Scientist: The target is NrdH-redoxin from Planctomycetota: MKVVLYSRKGCHLCENAEEMLLFHHPAAVTVDIDTAIELKQLYSLRVPVLVIDEQVALEGNFQEHEIVRCLKTLAK

The starting antibody Fv, numbered sequentially along each chain, is: VH: DVQLQESGPSLVKPSQTLSLTCSVTGDSITSDLWSWIRKFPGNRLEYMGYVSDRGVTNYNPSLKSRISITRDTSKNQYYLDLNSVTTEDTATYYCANKNFDYWGQGTLVTVSA VL: DIVLTQSPATLSVTPGNSVSLSCRASQSVGDDVHWYQQKSHESPRLLIKYANILESGIPSRFRGRGRGTRFRLSINSVETEDFGMYFCQQTGFYPPTFGGGTKLEIK

The two are predicted to dock like this:
């Protein structure tokens, strides 16, 4: 299960989402969208964006229980 | 060729709900993220919020208790509802896509008794 | 919210001359500033994205530059169709915000 959080610096929601995600799934990878224009075009208004197995699972203002649900639903 | 067009009433009374429609042609609304922006008298622009390709919304905190953005994928339309309007909500309302490279023509909504 | 301050508020120019419009952000927004033109009774038109990338179909006389807190839009050899309002916008922080505009008018 590949878990990626798209994030950017100075994003309060992103910092909260990263903290919650890493608590439940320490192997998650955080990607800074400001490293590439194409990531900014996809995600700049939407961050934080949680992607699991290359599919968007959650975006924007999501809560810890939603993260836990997504990880359980997609866990193999 | 993506085209957006706003429609709805041009006059709304105070305390009522302002309701607008954005009709999208040339692309499916499930392929992009769709926003509402308004321009007040005096050229001040305000971003209001969006609805995503997955139906997720994110609103400007200044409007969060009053704003609702919804969509109907079968009609290829998305909608703005702004509750409890005052004369300060008089503005030209625009719809736009994620990267603001497509805008509607704008519709002036006046809030007056 | 990030405040974008545009200056001057009005800029009068004779066609053929060059101008530069300023946009200053209240804190660093990297290169996440975009420029729009809006003529009377029209919707905004995207000119420059990410500080310095020209949008497809926009004449090469338009040039953007800047990073962090200071941004400029230059128009080399202004043409009569260039008169109107110009807005900067930032998308580095939610919500996106716009500057107050610069009116470009004939001298």
């Amino acid at each position: 299960m590949k878990v990626v959080l798209y994030s950017r610096k100075g994003c309060h929601l992103c910092e909260n989402a990263e903290e919650m995600l890493l608590f439940h799934h320490p192997a998650a990878v955080t990607v800074d969208i400001d490293t590439a224009i194409e990531l900014k075009q996809l995600y700049s208004l939407r961050v934080p964006v949680l992607v699991i197995d290359e599919q968007v699972a959650l975006e924007g203002n999501f809560q810890e229980h939603e993260i836990v649900r997504c990880l359980k639903t997609l866990a193999k | 060729d993506v085209q957006l067009q706003e429609s709805g009433p041009s006059l709304v009374k105070p305390s009522q709900t302002l309701s607008l429609t954005c009709s999208v042609t040339g692309d499916s609304i499930t392929s992009d993220l769709w926003s509402w922006i308004r321009k007040f008298p005096g050229n001040r622009l305000e971003y209001m919020g969006y609805v995503s390709d997955r139906g997720v919304t994110n609103y400007n905190p200044s409007l969060k208790s009053r704003i609702s953005i919804t969509r109907d994928t079968s009609k290829n339309q998305y909608y703005l509802d702004l509750n409890s309007v005052t004369t300060e909500d008089t503005a030209t309302y625009y719809c736009a896509n994620k990267n603001f490279d497509y805008w509607g023509q704008g519709t002036l909504v006046t809030v007056s008794a | 919210d990030i405040v974008l301050t545009q200056s001057p508020a009005t800029l009068s120019v004779t066609p053929g001359n060059s101008v530069s419009l300023s946009c200053r952000a209240s804190q660093s927004v990297g290169d996440d500033v975009h420029w729009y033109q809006q003529k009377s009774h029209e919707s905004p038109r995207l000119l420059i994205k990410y500080a310095n990338i020209l949008e497809s179909g926009i004449p090469s006389r338009f040039r953007g530059r800047g990073r962090g807190t200071r941004f400029r839009l230059s128009i080399n050899s202004v043409e009569t169709e260039d008169f109107g309002m110009y807005f900067c916008q930032q998308t580095g922080f939610y919500p996106p915000t716009f500057g107050g505009g610069t009116k470009l008018e004939i001298k």

Colleague: All structures here are computed, and every statement about binding is a prediction from a modelled interface, not a measurement.

Scientist: VL Asp31 forms a salt bridge with target Lys40. What does VL Asp31Ser do?

Colleague: Predicted binding stays about level. Serine hydrogen-bonds to Lys40, so a neutral polar partner seems sufficient. The template, the best design so far, keeps aspartate.

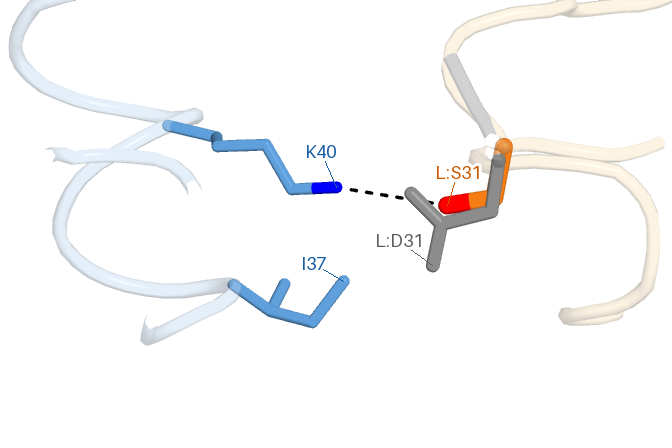
VL Asp31Ser near target Ile37 and Lys40, with the old side chain gray, the new one orange and the target blue. Dashes in these pictures mark polar contacts in a single prediction; the text goes by what most predictions agree on, which may be fewer bonds.

Scientist: What about VH Tyr50Thr + VL Tyr50Met? The VH tyrosine rests on target Leu45 and Arg46 and bonds to the Leu45 backbone, while the VL tyrosine covers Ile37, Lys40 and Gln41.

Colleague: That variant is far less likely to bind, by the model, and has no reliable placement. Losing two broad aromatic surfaces may be too much, though their effects cannot be separated.

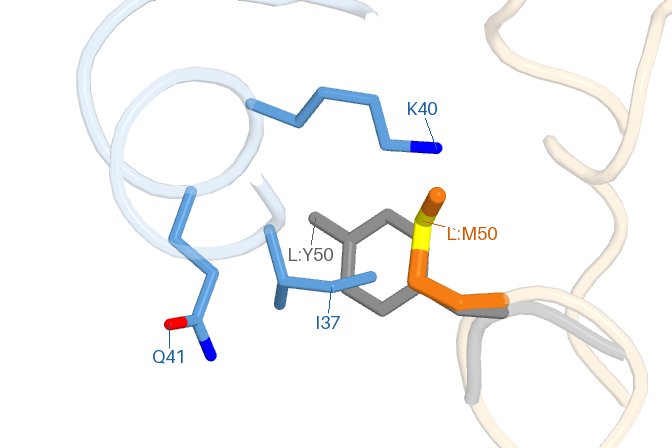
VL Tyr50Met overlaid on the template's pose, beside target Ile37, Lys40 and Gln41.

Scientist: VH Lys98 touches target Leu42 and lies near the like-charged Arg46. How does VH Lys98Arg fare?

Colleague: It is computed to be neutral. Arginine keeps the Leu42 contact and adds a hydrogen bond to the target's Gln41 backbone, but still puts a positive charge beside Arg46.

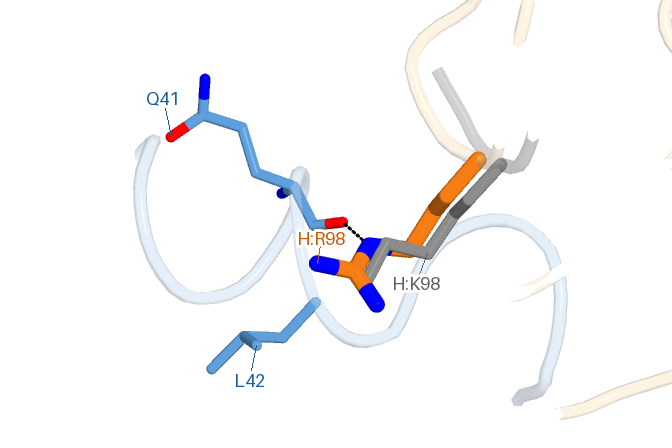
VH Lys98Arg with target Gln41 and Leu42.

Scientist: And VH Lys98Ile, replacing that same lysine by Leu42 and Arg46?

Colleague: This is expected to help, and it enters the template. Isoleucine packs against target Leu45 and Arg46, and VL Thr91 also reaches Leu45, although VH Asp53 loses its salt bridge to Arg46. Trading charge repulsion for nonpolar contact probably explains the gain.

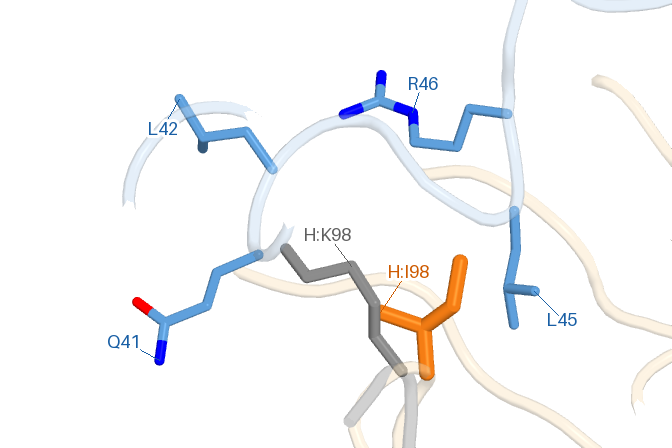
VH Lys98Ile among target Gln41, Leu42, Leu45 and Arg46.

Scientist: Next door, VH Asn99 now hydrogen-bonds to the backbone of target Gln41. What happens with VH Asn99Tyr?

Colleague: The model finds binding less likely. Tyrosine instead touches target Leu42 and bonds to its backbone, while VH Tyr50 comes off Leu45. The large ring may shift the fit.

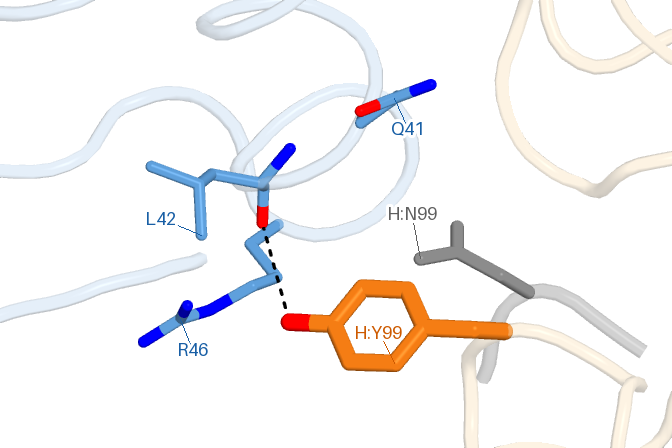
VH Asn99Tyr near target Gln41, Leu42 and Arg46.

Scientist: VH Leu33 leans against target Arg46. What is predicted for VH Leu33Trp?

Colleague: It is strongly unfavorable, with no dependable pose for the complex. Tryptophan is plausibly too bulky for the space beside Arg46.

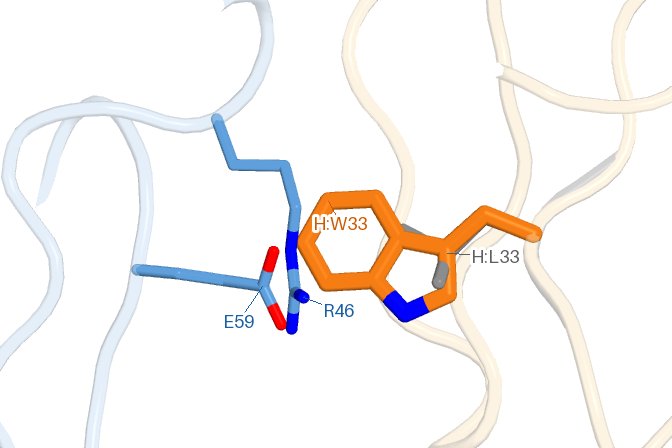
VH Leu33Trp overlaid on the template's pose, with target Arg46 and Glu59.

Scientist: How about VL Phe93Gly, where the phenylalanine only grazes target Gly10?

Colleague: The model sees little difference, so the template stands. Glycine makes no lasting contact, and VH Tyr50 and VL Tyr94 lose their packing on target Leu45. The ring apparently contributes little.

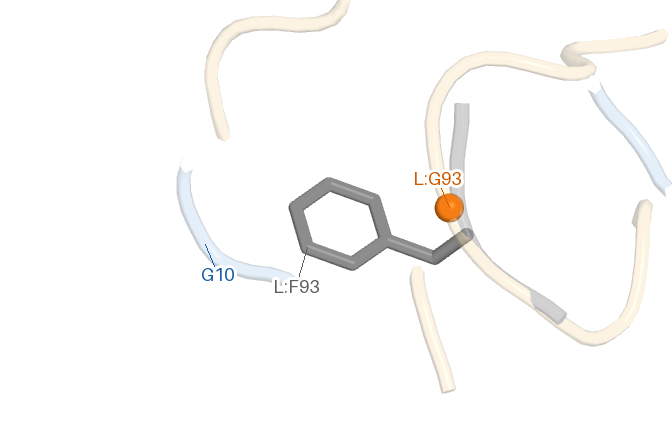
VL Phe93Gly near target Gly10.

Scientist: Back at the leucine against target Arg46, what does VH Leu33Glu give?

Colleague: It is expected to hurt, even though both the glutamate and VH Asp53 form salt bridges with Arg46. VH Tyr50 and VL Tyr94 leave target Leu45, but that also happens with VL Phe93Gly at no clear cost. Perhaps partly burying a carboxylate costs more than the pairing returns.

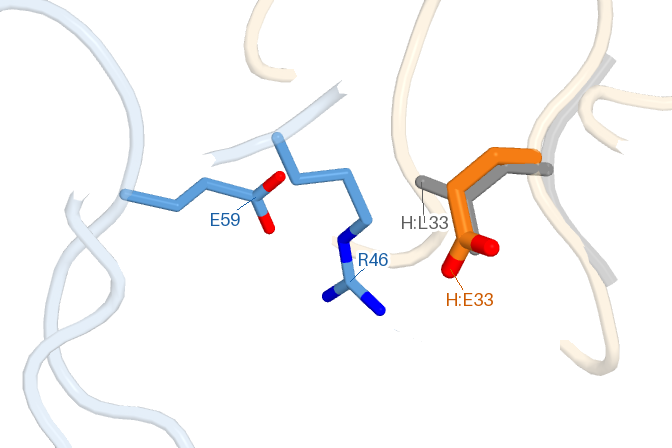
VH Leu33Glu with target Arg46 and Glu59.

Scientist: VH Tyr50 packs against target Leu45 and Arg46. What about VH Tyr50Asn alone?

Colleague: Binding becomes less likely, by the model. Asparagine hydrogen-bonds to the Leu45 backbone and VH Tyr47 moves against Leu45, but these seem not to replace the ring's broad contact.

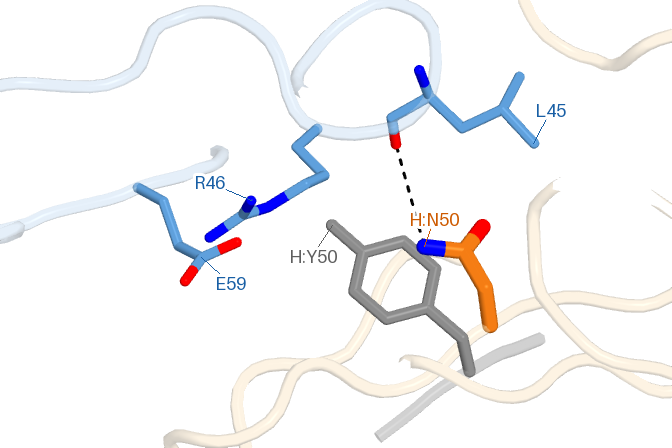
VH Tyr50Asn beside target Leu45, Arg46 and Glu59.

Scientist: And VH Asn99Asp, at the asparagine bonded to the target's Gln41 backbone?

Colleague: The computed effect is very unfavorable. Aspartate hardly reaches Gln41, and two binder tyrosines lose contact with target Leu45. Asparagine's amide can donate a hydrogen bond to a backbone carbonyl, whereas a carboxylate cannot, which may be the cause.

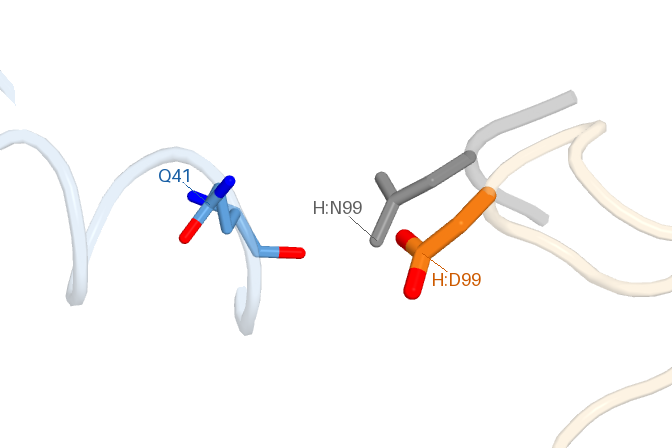
VH Asn99Asp next to target Gln41.

Scientist: VL Tyr50 lies across target Ile37, Lys40 and Gln41. How does VL Tyr50Asp do?

Colleague: It is expected to hurt badly, and the model cannot settle on a pose. Despite the nearby lysine, this helical patch seems to want a broad nonpolar face, which a short acid lacks.

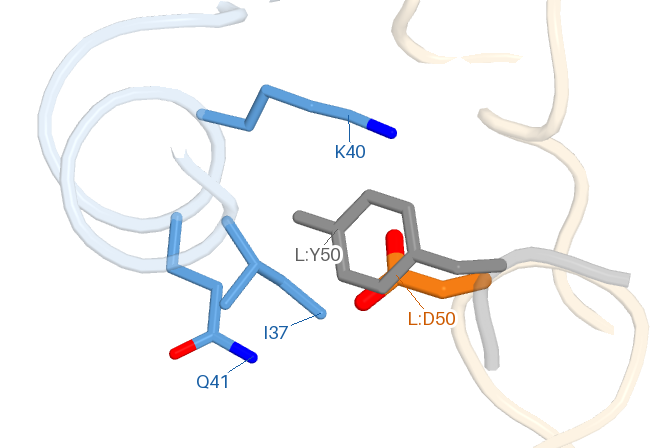
VL Tyr50Asp with target Ile37, Lys40 and Gln41.

Scientist: Take VH Asp53Lys + VL Tyr94Trp. The aspartate sits near the like-charged target Glu59, and the tyrosine touches Leu45.

Colleague: Together they make binding much less likely in the model, with no trustworthy pose. Lysine might repel target Arg46, or tryptophan might crowd Leu45, but the blame cannot be assigned.

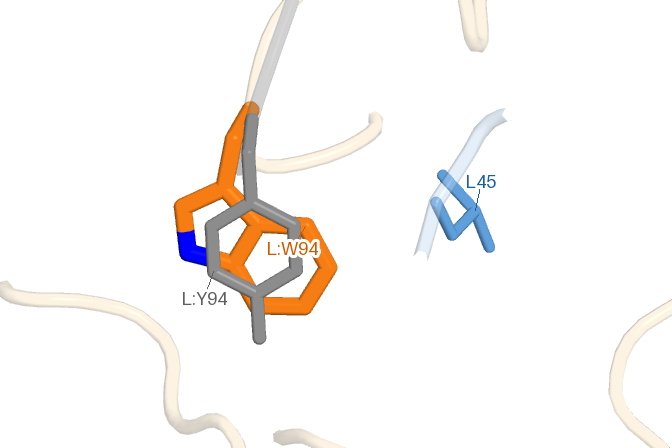
VL Tyr94Trp near target Leu45.

Scientist: VH Asn58 just brushes target Leu45. What comes of VH Asn58Arg?

Colleague: The substitution is computed to be favorable and is carried forward. Arginine hydrogen-bonds to the backbone of target Leu45 and Val47. Its length and multiple donor groups probably let it reach carbonyls that asparagine cannot.

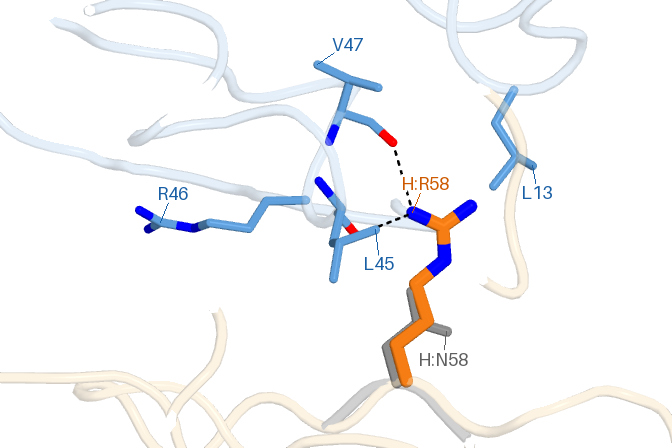
VH Asn58Arg with target Leu13, Leu45, Arg46 and Val47.

Scientist: What about VH Arg54Tyr + VL Asp32Asn? The arginine touches target Val56 and bonds to the Ala57 backbone. The aspartate forms salt bridges with target Arg8 and Lys40 but lies near Asp34.

Colleague: The pair is expected to help, and both join the template. Tyrosine packs against Val56 and Glu59 and hydrogen-bonds to Glu59, as VH Tyr50 now does too. Asparagine bonds to both Arg8 and Asp34, removing a charge conflict. Either change could account for the gain.

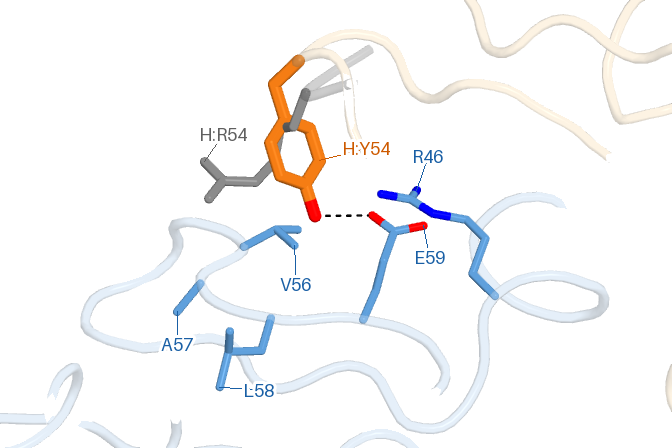
VH Arg54Tyr beside target Arg46, Val56, Ala57, Leu58 and Glu59.

Scientist: VL Tyr94 still rests on target Leu45. What does VL Tyr94Arg do?

Colleague: That variant is less likely to bind, by the model. Arginine keeps touching Leu45 and adds a bond to its backbone, so the contacts do not explain the decline. A second positive charge near VH Arg58 is one possibility.

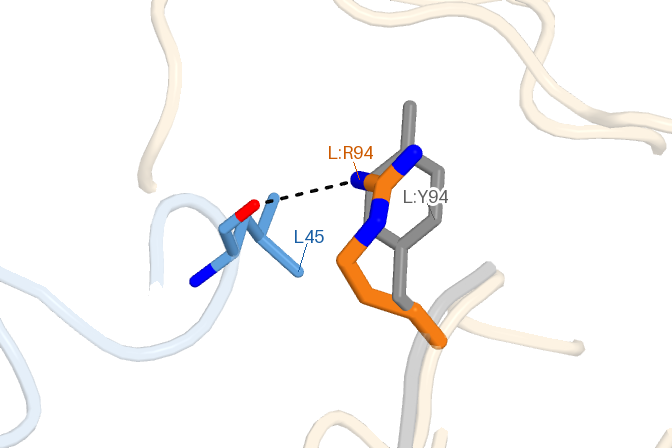
VL Tyr94Arg with target Leu45.

Scientist: And VH Ser52Glu, where the serine makes only marginal contact with target Glu59?

Colleague: The prediction is sharply unfavorable. The new glutamate sits close to Glu59, and VH Tyr54 loses its contacts with both Val56 and Glu59. Repulsion between the acids likely pushes this loop away.

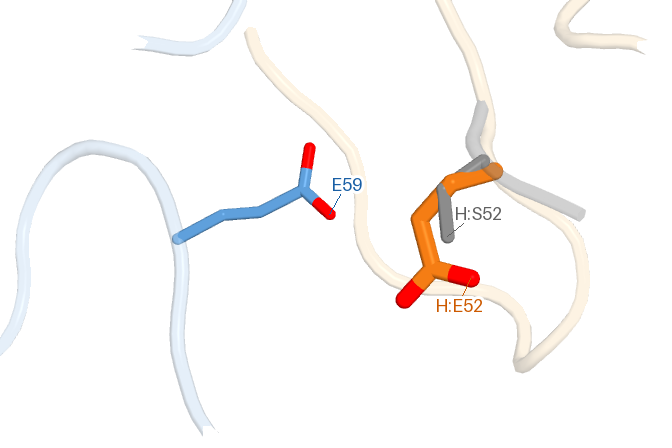
VH Ser52Glu next to target Glu59.

Scientist: How does VH Leu33Asn compare with the leucine on target Arg46?

Colleague: It is expected neither to help nor to hurt, so leucine stays. Asparagine scarcely touches Arg46, which suggests the packing is dispensable and that the trouble with tryptophan and glutamate is bulk and charge.

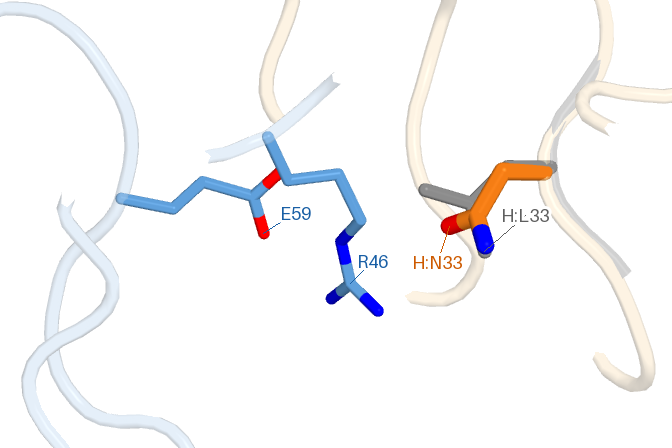
VH Leu33Asn near target Arg46 and Glu59.

Scientist: What about VL Tyr50Phe, at the ring over target Ile37, Lys40 and Gln41?

Colleague: Computed binding is essentially unchanged, and the template keeps tyrosine. Phenylalanine covers the same residues, and VL Ile53 also meets Ile37. Set against the aspartate variant, this suggests that the ring matters and the hydroxyl does not.

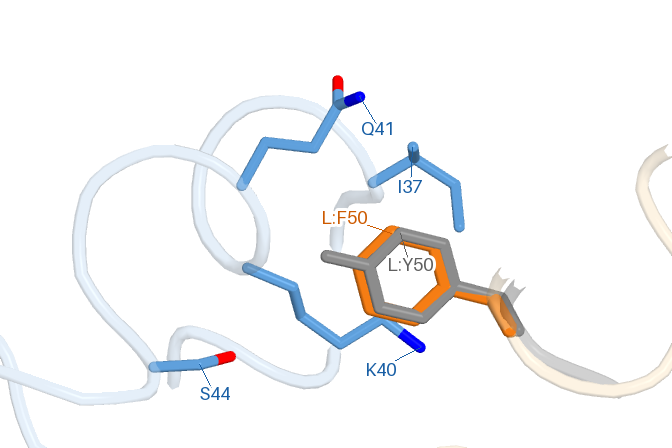
VL Tyr50Phe with target Ile37, Lys40, Gln41 and Ser44.

Scientist: Which design comes out best overall?

Colleague: The one carrying VH Arg54Tyr + VH Asn58Arg + VH Lys98Ile + VL Asp32Asn. By the model, it has a confident interface and is far more likely to bind than the starting Fv.

Its sequence is: VH: DVQLQESGPSLVKPSQTLSLTCSVTGDSITSDLWSWIRKFPGNRLEYMGYVSDYGVTRYNPSLKSRISITRDTSKNQYYLDLNSVTTEDTATYYCANINFDYWGQGTLVTVSA VL: DIVLTQSPATLSVTPGNSVSLSCRASQSVGDNVHWYQQKSHESPRLLIKYANILESGIPSRFRGRGRGTRFRLSINSVETEDFGMYFCQQTGFYPPTFGGGTKLEIK

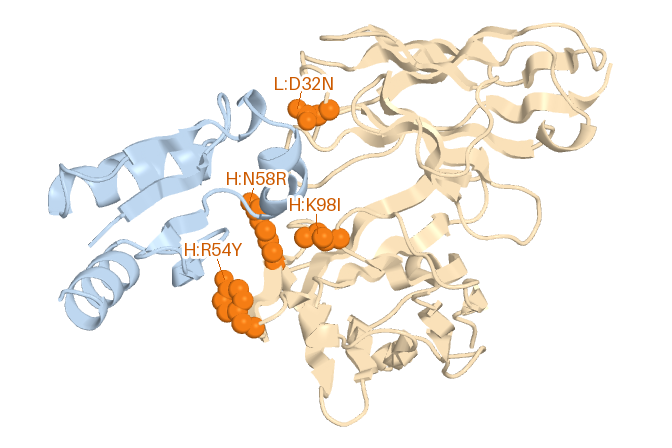
The whole final complex, with the target pale blue, the binder pale orange and the side chains that differ from the start as orange spheres.

Scientist: So what does this target want from a binder?

Colleague: The predictions favor nonpolar packing around target Leu45 and Arg46, led by VH Tyr50 and VH Ile98, with VH Phe100, VL Tyr94 and VL Pro96 also on Leu45. They favor an aromatic ring at VL 50 over target Ile37, Lys40 and Gln41, and hydrogen bonds to the target backbone from a long donor at VH 58 and a small amide at VH 99. Tyrosine at VH 54, facing target Val56 and Glu59, and asparagine at VL 32, between target Arg8 and Asp34, are favored as a pair. VL 31 accepts serine, and VL 93 can do without its ring.

The predictions argue against positive charge at VH 98 or VL 94, bulky rings at VH 33 or VH 99, acids at VH 33, VH 52 or VH 99, and small polar replacements for either Tyr50. An added salt bridge or hydrogen bond is not enough by itself to improve predicted binding.